User: The target is a MarR family transcriptional regulator from Natrialbaceae, possibly just one domain of it: MGTALVTMSSQKQRSEPRIEPIPDELDSAQAKLVYLCLEATGGATADDLGDLLAMKQLSILSLLNTLSSEDLIERRGEEYVVAN

The starting binder is an antibody Fv: VH: EVQLQESGPSLVKPSQTLSLTCSVTGDSVSSGSWSWIRKFPGNKLEYMGYISYDGSTDYHPSLKSRISITRDTSKNQYYLQLNSVTTEDTATYYCASGNLRVWGAGTTVTVSS VL: DIVLTQSPATLSVTPGDSVSLSCRASQSLGLALHWYQQKSHESPRLLIKYISLLHSGIPSRFSGSGSGTDFTLSINSVETEDFGMYFCQQSRNQPYTFGGGTKLEIK

Predicted starting complex, target first:
Amino acid sequence: MGTALVTMSSQKQRSEPRIEPIPDELDSAQAKLVYLCLEATGGATADDLGDLLAMKQLSILSLLNTLSSEDLIERRGEEYVVAN
Amino acid sequence: EVQLQESGPSLVKPSQTLSLTCSVTGDSVSSGSWSWIRKFPGNKLEYMGYISYDGSTDYHPSLKSRISITRDTSKNQYYLQLNSVTTEDTATYYCASGNLRVWGAGTTVTVSS
Amino acid sequence: DIVLTQSPATLSVTPGDSVSLSCRASQSLGLALHWYQQKSHESPRLLIKYISLLHSGIPSRFSGSGSGTDFTLSINSVETEDFGMYFCQQSRNQPYTFGGGTKLEIK
Repeated sequence: MGTALVTMSSQKQRSEPRIEPIPDELDSAQAKLVYLCLEATGGATADDLGDLLAMKQLSILSLLNTLSSEDLIERRGEEYVVAN
Repeated sequence: EVQLQESGPSLVKPSQTLSLTCSVTGDSVSSGSWSWIRKFPGNKLEYMGYISYDGSTDYHPSLKSRISITRDTSKNQYYLQLNSVTTEDTATYYCASGNLRVWGAGTTVTVSS
Repeated sequence: DIVLTQSPATLSVTPGDSVSLSCRASQSLGLALHWYQQKSHESPRLLIKYISLLHSGIPSRFSGSGSGTDFTLSINSVETEDFGMYFCQQSRNQPYTFGGGTKLEIK
């Protein structure tokens, strides 16, 4: 299987929330869930993501580190937001 | 625990510049994002803008031509400057964290001759 | 700008009553809707984040619900310390905006 290419169109602001196509470089379902949650919230803390997704903090932080290392999200104070 | 405190004049004359200071304790100004909010008579809240941890700013479009938010990391403070004020700028001004979870006590500014 | 419309403007109740406060948005917010309380001479206090997530330290008698453009803050069995102003706030788009508020007052 080849590496999937990321196509990001999340720059658009819309009158209703919309989930942009999930980046292909995200290999785990949990990473995709965190990314989608960040799109839907417009940004959230790691604690809030854990509560919203019913996931343990260690898992959230690991997934956030992965997403951040791929430049898919960025930190804004205590919150994480989708990058661009 | 983060604490925020506003300071500045309580009375400003029309056409002058309103300048307020927010002093931050319990966190570094350079590591967070910081906002200004105001509450008009009649209880309407307006988000005025923020300064991000990297120093970039974003302002309410209606204020963009006359607002400036800056910071001084050595004093651990950030600032609001609002030019060319009118009586419609009379409000209670709050500083707050970027996620609006920590707020200062607020300072009431009256714009009057 | 996203407009948030709160109703009613004033709600008069007796302690022990259960109440619901409405917030309607001019466009869909996803999860980016939050609720604040402001008592006289105090700063706003976060109650509910992301529609339904109770902020740390907030009593469980507060709850939030809704989706899309219609949101509700509920207080089960109002206590005397609950009287004051309630604001919804959106963080979906800059600039962030607040609703006009609902005043909860003693009947």

How does it sit?

Reply: All structures and binding effects here come from computation, not measurement. I number sequentially along the heavy chain (HC), light chain (LC) and target.

LC Leu31 packs against the target's helical Ala40 and Thr41, making a backbone hydrogen bond with Ala40. LC Tyr50 lies across Thr41, Ala44, Asp48 and Leu52 and hydrogen-bonds to the Gly43 backbone, while LC Leu53 rests on Asp51 and Leu52. HC Arg101 and LC Lys49 both form salt bridges with target Asp48.

User: What happens in the first trial, LC serine 28 to tryptophan with LC alanine 32 to leucine?

Reply: In CDR-L1, Ser28 has no lasting target contact and Ala32 grazes target Ala40 and Thr41. The pair ranks worse. No reliable pose emerges, so the cause is unclear, though leucine may crowd the helix. The starting design remains the current lead.

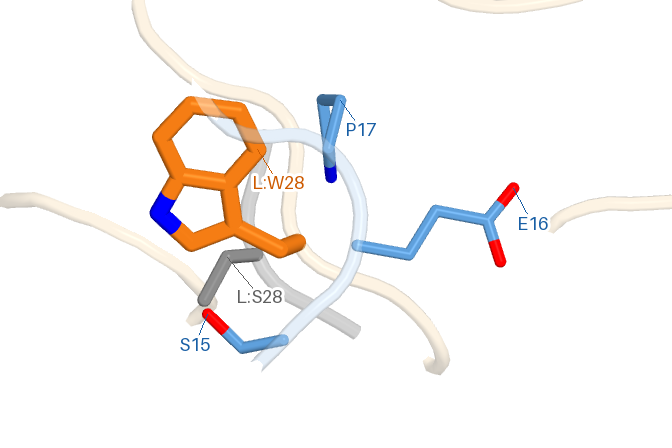
LC serine 28 to tryptophan near target Ser15, Glu16 and Pro17, with old side chains gray, new ones orange and target residues blue in all close-ups. Throughout, dashed lines are the polar contacts of just the one model drawn; the description keeps to bonds found in a majority of the models.

User: And HC arginine 101 to glutamate with LC leucine 31 to histidine?

Reply: Arg101, in CDR-H3, pairs with target Asp48, and Leu31 covers Ala40 and Thr41. This combination is computed to be strongly unfavorable and is dropped. Its placement is uncertain. Glutamate would plausibly repel Asp48, but the histidine may also contribute.

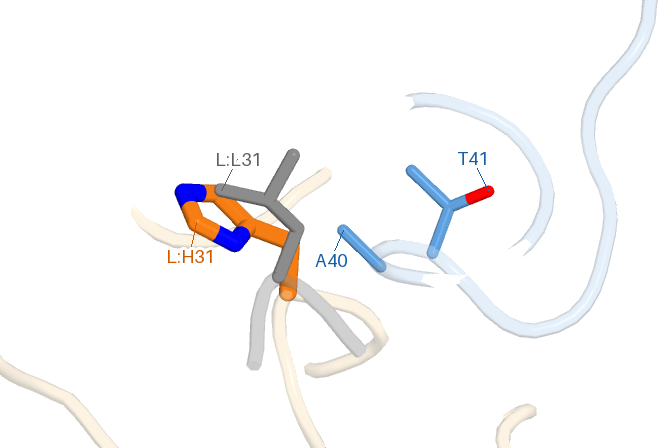
LC leucine 31 to histidine beside target Ala40 and Thr41.

User: What about HC serine 33 to tyrosine with HC tyrosine 53 to serine?

Reply: Ser33, in CDR-H1, only brushes target Gly77, and Tyr53, in CDR-H2, skims Arg75 through Gly77. The variant is a better predicted binder and becomes the current lead. The pose shifts: Tyr33 packs on the strand residues Arg76 and Glu79 and hydrogen-bonds to Glu79, while Ser53 makes no steady contact. A ring may be better placed at 33, although the two substitutions are not separated.

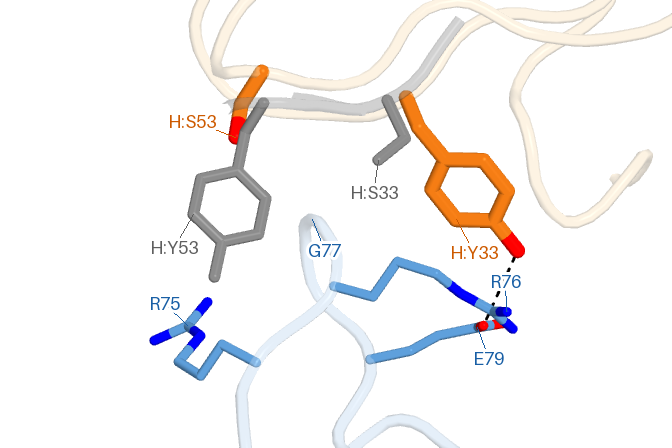
HC serine 33 to tyrosine and tyrosine 53 to serine, with target Arg75, Arg76, Gly77 and Glu79.

User: How does LC leucine 31 to histidine do alone?

Reply: Leu31 still packs on target Ala40 and Thr41. The substitution ranks far worse and is discarded. Histidine keeps the backbone bond and the Thr41 contact but stops packing on Ala40, and HC Tyr33 loses its packing on Glu79. A flat, polar ring probably fits this patch less well than leucine.

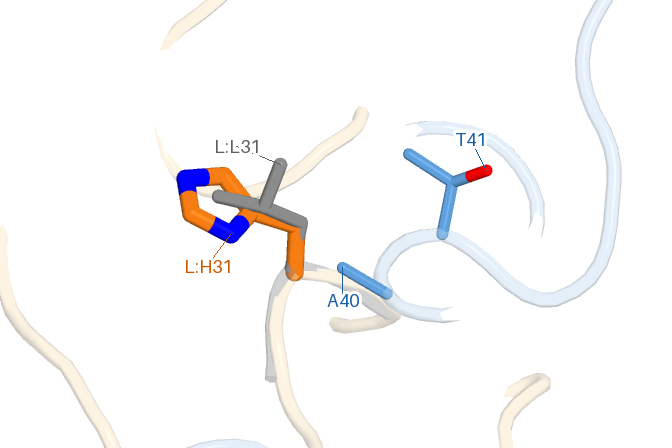
LC leucine 31 to histidine at target Ala40 and Thr41, with the old binder laid onto the new pose.

User: Next is LC glycine 30 to leucine with LC tyrosine 50 to glutamine.

Reply: Gly30 hardly reaches target Ala40, whereas Tyr50, in CDR-L2, spans both helices and the loop between them. Together they are predicted to be harmful, so neither is kept. In a shifted pose, Leu30 packs on Ala40, but Gln50 holds only Thr41 and Leu52. Losing the ring's broad coverage and its Gly43 bond may outweigh the added contact.

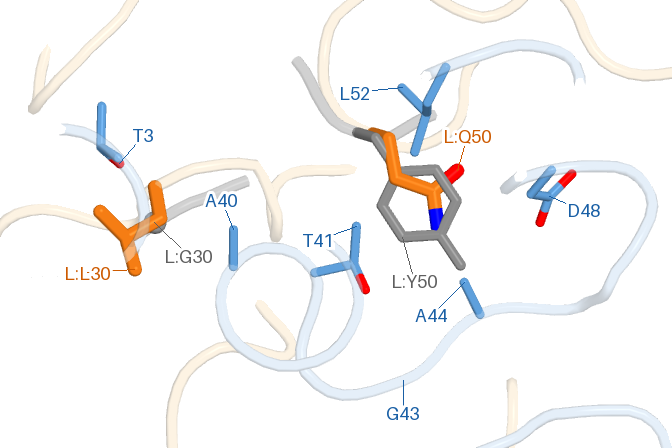
LC tyrosine 50 to glutamine and glycine 30 to leucine, with target Ala40, Thr41, Gly43, Ala44, Asp48 and Leu52.

User: What does HC serine 31 to asparagine do?

Reply: Ser31, in CDR-H1, has a glancing contact with target Gly77. The substitution is predicted to be harmless, ranking about the same, and is not adopted. Asn31 finds no steady partner, suggesting it lies beyond the interface's edge.

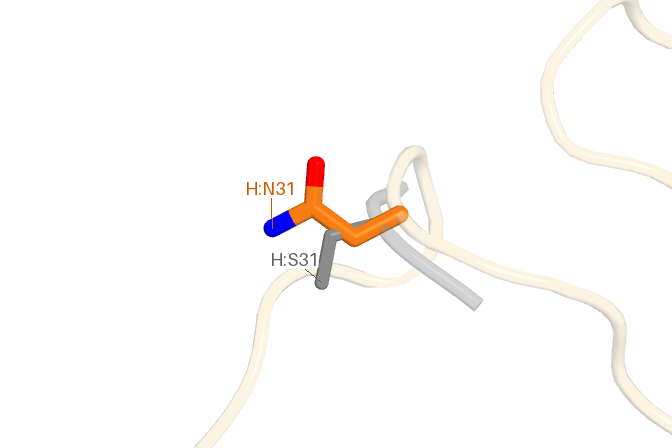
HC serine 31 to asparagine, with no target residue near enough to draw.

User: And LC tyrosine 50 to leucine with LC serine 91 to threonine?

Reply: Tyr50 makes its broad contact across the target's helices, and Ser91, in CDR-L3, brushes Thr41 and Gly42. This is a much poorer predicted binder, leaving the current lead unchanged. Leu50 packs only on Thr41 and Asp48, and Thr91 grazes Thr41. Hydrophobicity probably cannot replace tyrosine's reach and hydroxyl, though threonine could share the cost.

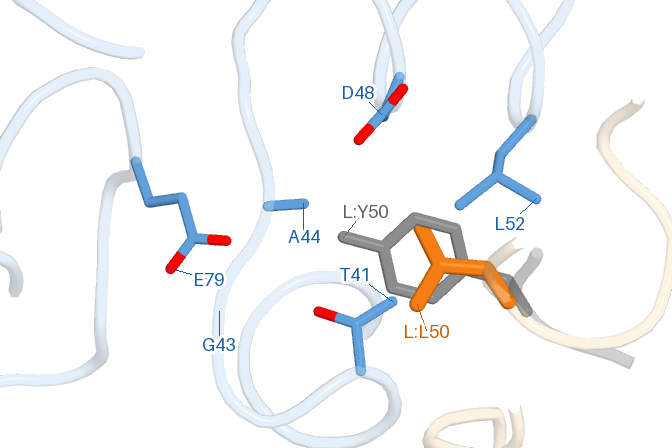
LC tyrosine 50 to leucine among target Thr41, Gly43, Ala44, Asp48 and Leu52.

User: How about HC glycine 32 to asparagine?

Reply: Gly32, in CDR-H1, scarcely touches target Gly77. The substitution is computed to be favorable and joins the current lead. Asn32 packs against Gly77, probably filling space beside the target's loop that glycine leaves empty.

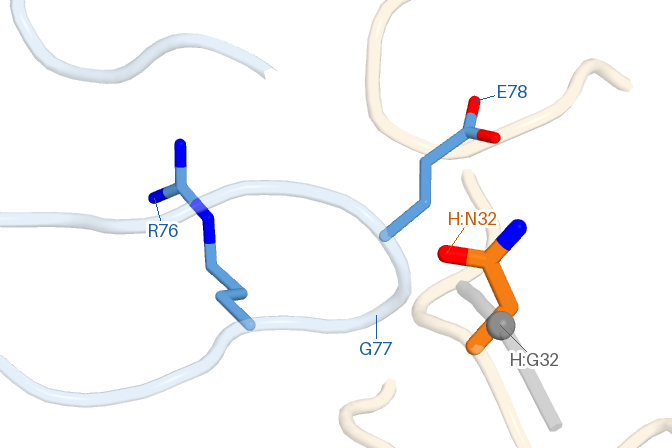
HC glycine 32 to asparagine near target Arg76, Gly77 and Glu78.

User: What of HC arginine 101 to lysine with LC tyrosine 50 to leucine?

Reply: Both old residues meet target Asp48, Arg101 by a salt bridge and Tyr50 as part of its wider packing. The pair ranks far worse and is set aside. There is no dependable pose to inspect. Lysine keeps the charge, but since Leu50 also appears in an earlier large loss, its own effect is unknown.

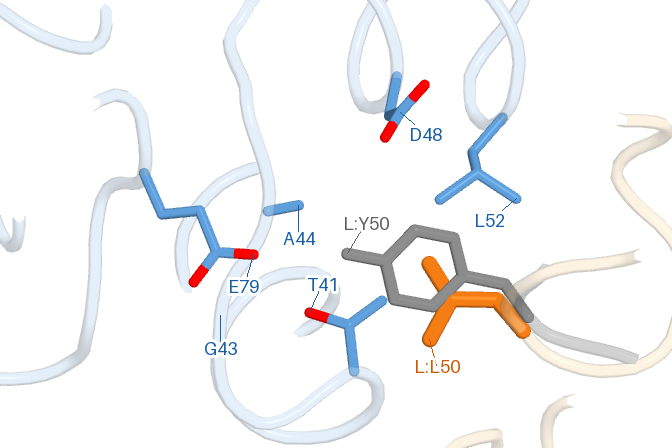
LC tyrosine 50 to leucine, overlaid on the earlier pose with target Thr41, Gly43, Ala44, Asp48 and Leu52.

User: Now HC tyrosine 33 to phenylalanine with LC arginine 92 to glutamine?

Reply: In the current lead, Tyr33 packs on and hydrogen-bonds to target Arg76 and Glu79, and Arg92, in CDR-L3, bonds to the Glu39 backbone. The pair is predicted to be helpful, and both are carried forward. Phe33 keeps the packing, Gln92 keeps the backbone bond, and HC Asn32 gains packing on Glu78 and a bond to its backbone. The hydroxyl seems dispensable, but neither substitution can take sole credit.

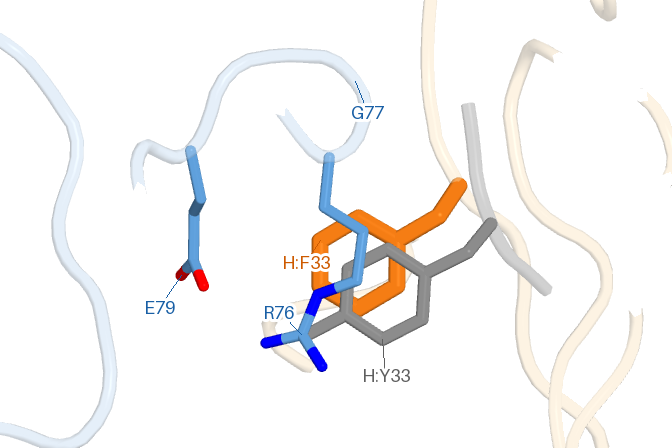
HC tyrosine 33 to phenylalanine with target Arg76, Gly77 and Glu79.

User: What follows from HC serine 31 to aspartate with LC alanine 32 to tyrosine?

Reply: Ser31 skims target Gly77 and Glu78. Ala32 now packs on Thr41 and shares a backbone hydrogen bond with Ala40. The combination is computed to be strongly unfavorable and is not retained. The binder sits differently, with Tyr32 reaching the Gly43 backbone and Asp48, and Asp31 making no steady contact. The ring may be too large for alanine's spot, and aspartate may be repelled by Glu78.

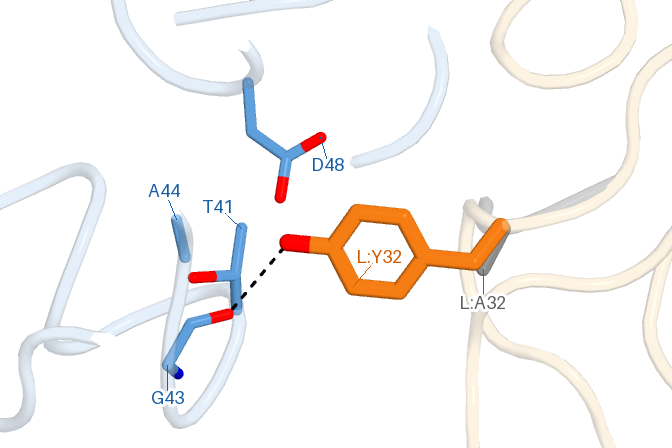
LC alanine 32 to tyrosine with target Thr41, Gly43, Ala44 and Asp48, the old binder laid onto the new pose.

User: And LC leucine 31 to isoleucine?

Reply: Leu31 has its packing on target Ala40 and Thr41 and its backbone bond. The isomer is a poorer predicted binder, so leucine stays. Ile31 keeps those contacts and adds Leu52, yet LC Ala32 and LC Ser91 lose their bonds to the backbones of Ala40 and Thr41. Branching nearer the backbone may nudge these neighbors out of position.

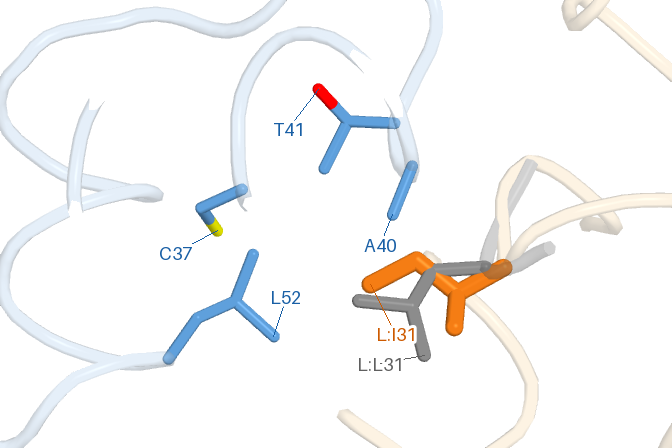
LC leucine 31 to isoleucine among target Cys37, Ala40, Thr41 and Leu52.

User: What if HC asparagine 32 and HC phenylalanine 33 both go to glycine?

Reply: Asn32 packs on target Gly77 and Glu78 and hydrogen-bonds to Glu78, while Phe33 covers Arg76 and Glu79. Removing both side chains ranks far worse, and the current lead stands. The glycines merely brush Gly77, and LC Ala32, Ser91 and Gln92 lose their bonds to the target backbone. The HC contacts therefore seem to steady the LC side too.

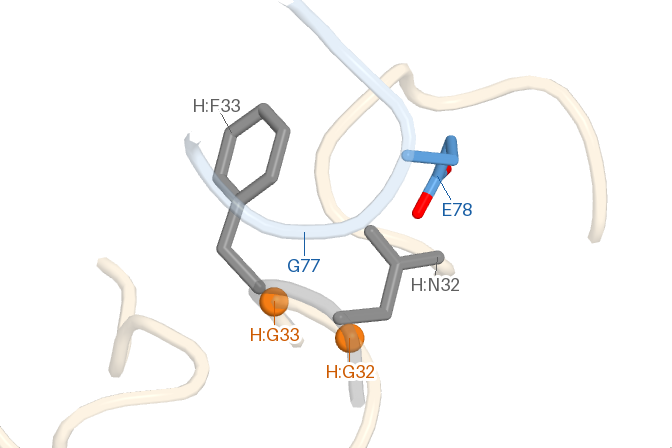
HC asparagine 32 and phenylalanine 33 to glycine near target Gly77 and Glu78, the old binder laid onto the new pose.

User: How does HC phenylalanine 33 to asparagine fare?

Reply: Phe33 lies against target Arg76 and Glu79. This substitution is predicted to be very harmful and is dropped. Asn33 only grazes Arg76 and Gly77, HC Asn99 loses its bond to Glu78, and LC Ala32 loses Ala40 and Thr41. These charged residues apparently offer their long side chains as a packing surface, which a small amide cannot cover.

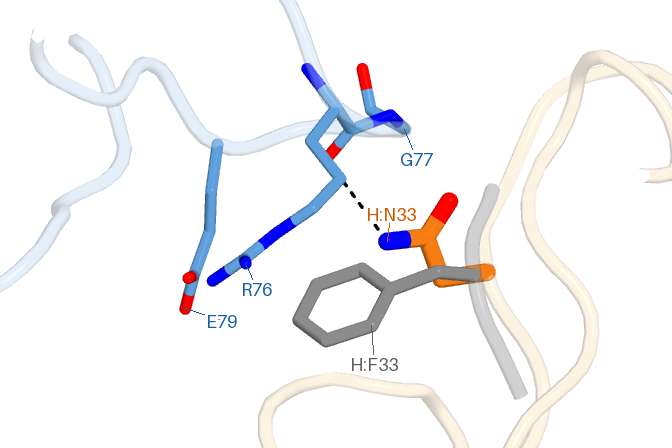
HC phenylalanine 33 to asparagine with target Arg76, Gly77 and Glu79.

User: And HC phenylalanine 33 to histidine with HC asparagine 99 to leucine?

Reply: Phe33 covers target Arg76 and Glu79, and Asn99, in CDR-H3, hydrogen-bonds to Glu78. The variant ranks worse and is not kept. His33 packs only on Arg76, Leu99 meets Glu79 instead of bonding to Glu78, and LC Ala32, Ser91 and Gln92 lose their bonds to the target backbone. The smaller ring, the missing amide or both could be responsible.

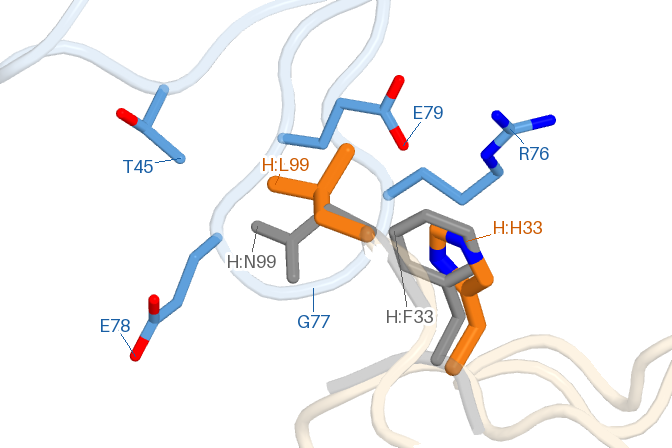
HC phenylalanine 33 to histidine and asparagine 99 to leucine, with target Arg76, Gly77, Glu78 and Glu79.

User: What about HC phenylalanine 33 to asparagine with LC alanine 32 to glutamine?

Reply: Phe33 rests on target Arg76 and Glu79, and Ala32 sits against Ala40 and Thr41. The result is a far poorer predicted binder, so both old residues stay. The binder cannot be placed with confidence. Asn33 is costly alone, which leaves glutamine's share unresolved.

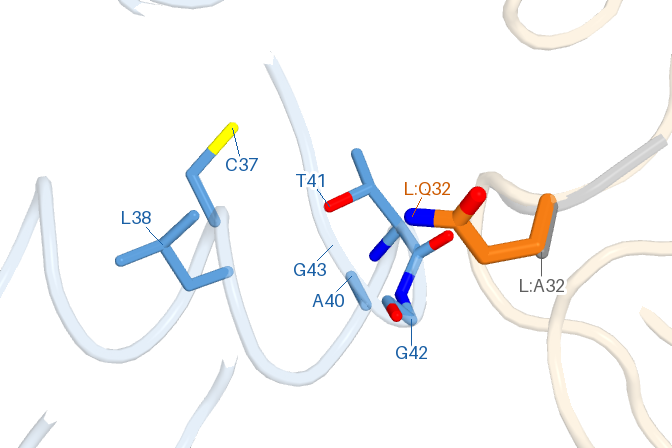
LC alanine 32 to glutamine, overlaid on the earlier pose with target Cys37, Leu38, Ala40, Thr41, Gly42 and Gly43.

User: And HC phenylalanine 33 to serine?

Reply: Here the ring on target Arg76 and Glu79 gives way to the starting residue. That is computed to be strongly unfavorable and is not adopted. Ser33 just skims Arg76 and Gly77. HC Asn99 now packs on Glu79, but HC Asp27 comes near the like-charged Glu78. Lost ring packing is the likely main cost.

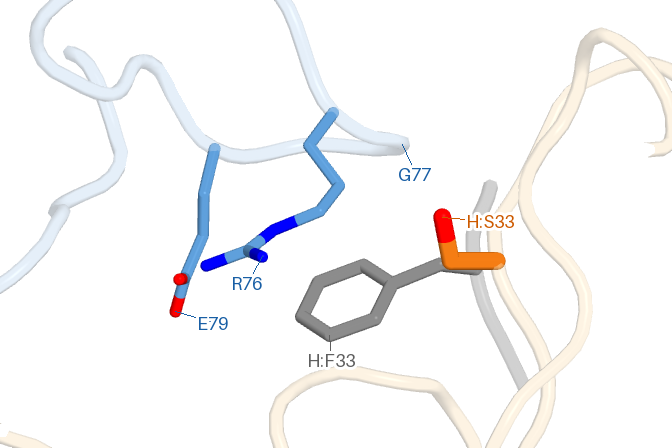
HC phenylalanine 33 to serine with target Arg76, Gly77 and Glu79.

User: What happens with HC phenylalanine 33 to leucine and LC lysine 49 to phenylalanine?

Reply: Phe33 packs on target Arg76 and Glu79, and the framework residue Lys49 packs on Asp48 and forms a salt bridge with it. The pair ranks far worse and is discarded. No trustworthy pose results. Giving up both a ring and a charge pair may explain it, but their effects cannot be separated.

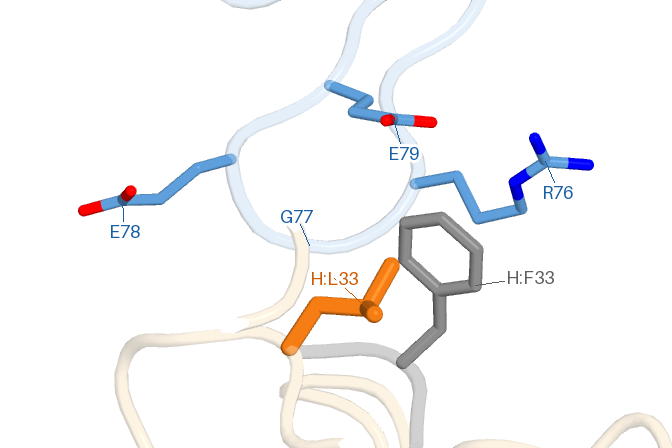
HC phenylalanine 33 to leucine with target Arg76, Gly77, Glu78 and Glu79.

User: Which design comes out best overall?

Reply: The current lead, carrying HC glycine 32 to asparagine, HC serine 33 to phenylalanine, HC tyrosine 53 to serine and LC arginine 92 to glutamine. It is a far better predicted binder than the start, with a confidently modelled interface.

Its sequence is: VH: EVQLQESGPSLVKPSQTLSLTCSVTGDSVSSNFWSWIRKFPGNKLEYMGYISSDGSTDYHPSLKSRISITRDTSKNQYYLQLNSVTTEDTATYYCASGNLRVWGAGTTVTVSS VL: DIVLTQSPATLSVTPGDSVSLSCRASQSLGLALHWYQQKSHESPRLLIKYISLLHSGIPSRFSGSGSGTDFTLSINSVETEDFGMYFCQQSQNQPYTFGGGTKLEIK

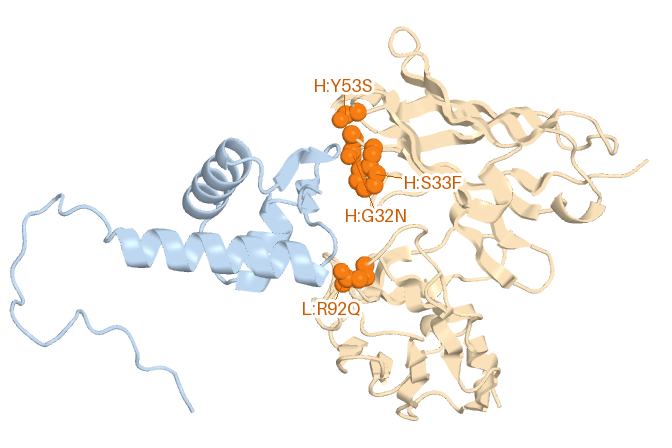
The final complex, with the target pale blue, the binder pale orange and side chains that differ from the start as orange spheres.

User: So what does this target want from a binder?

Reply: At the target's strands and their connecting loop, the predictions favor a large aromatic ring at HC 33, against Arg76 and Glu79, and asparagine at HC 32, against Gly77 and Glu78. HC Asn99 also bonds to Glu78, while HC Tyr50 and LC Tyr96 meet Arg76.

Along the target's Glu39 to Thr41 stretch, they favor leucine at LC 31 and apparently a small residue at LC 32, with LC Ser91 and Gln92 bonding to the backbone. Around Asp48 and Leu52, they favor keeping LC Tyr50, LC Leu53 and the positive charges of HC Arg101 and LC Lys49. Support for LC 32, 49 and 50 and HC 101 comes only from paired substitutions.

The predictions argue against small residues at HC 33, histidine or isoleucine at LC 31, and probably bulk at LC 32 or acidic residues near target Asp48 and Glu78. They also disfavor gaining a contact at the expense of neighboring backbone hydrogen bonds.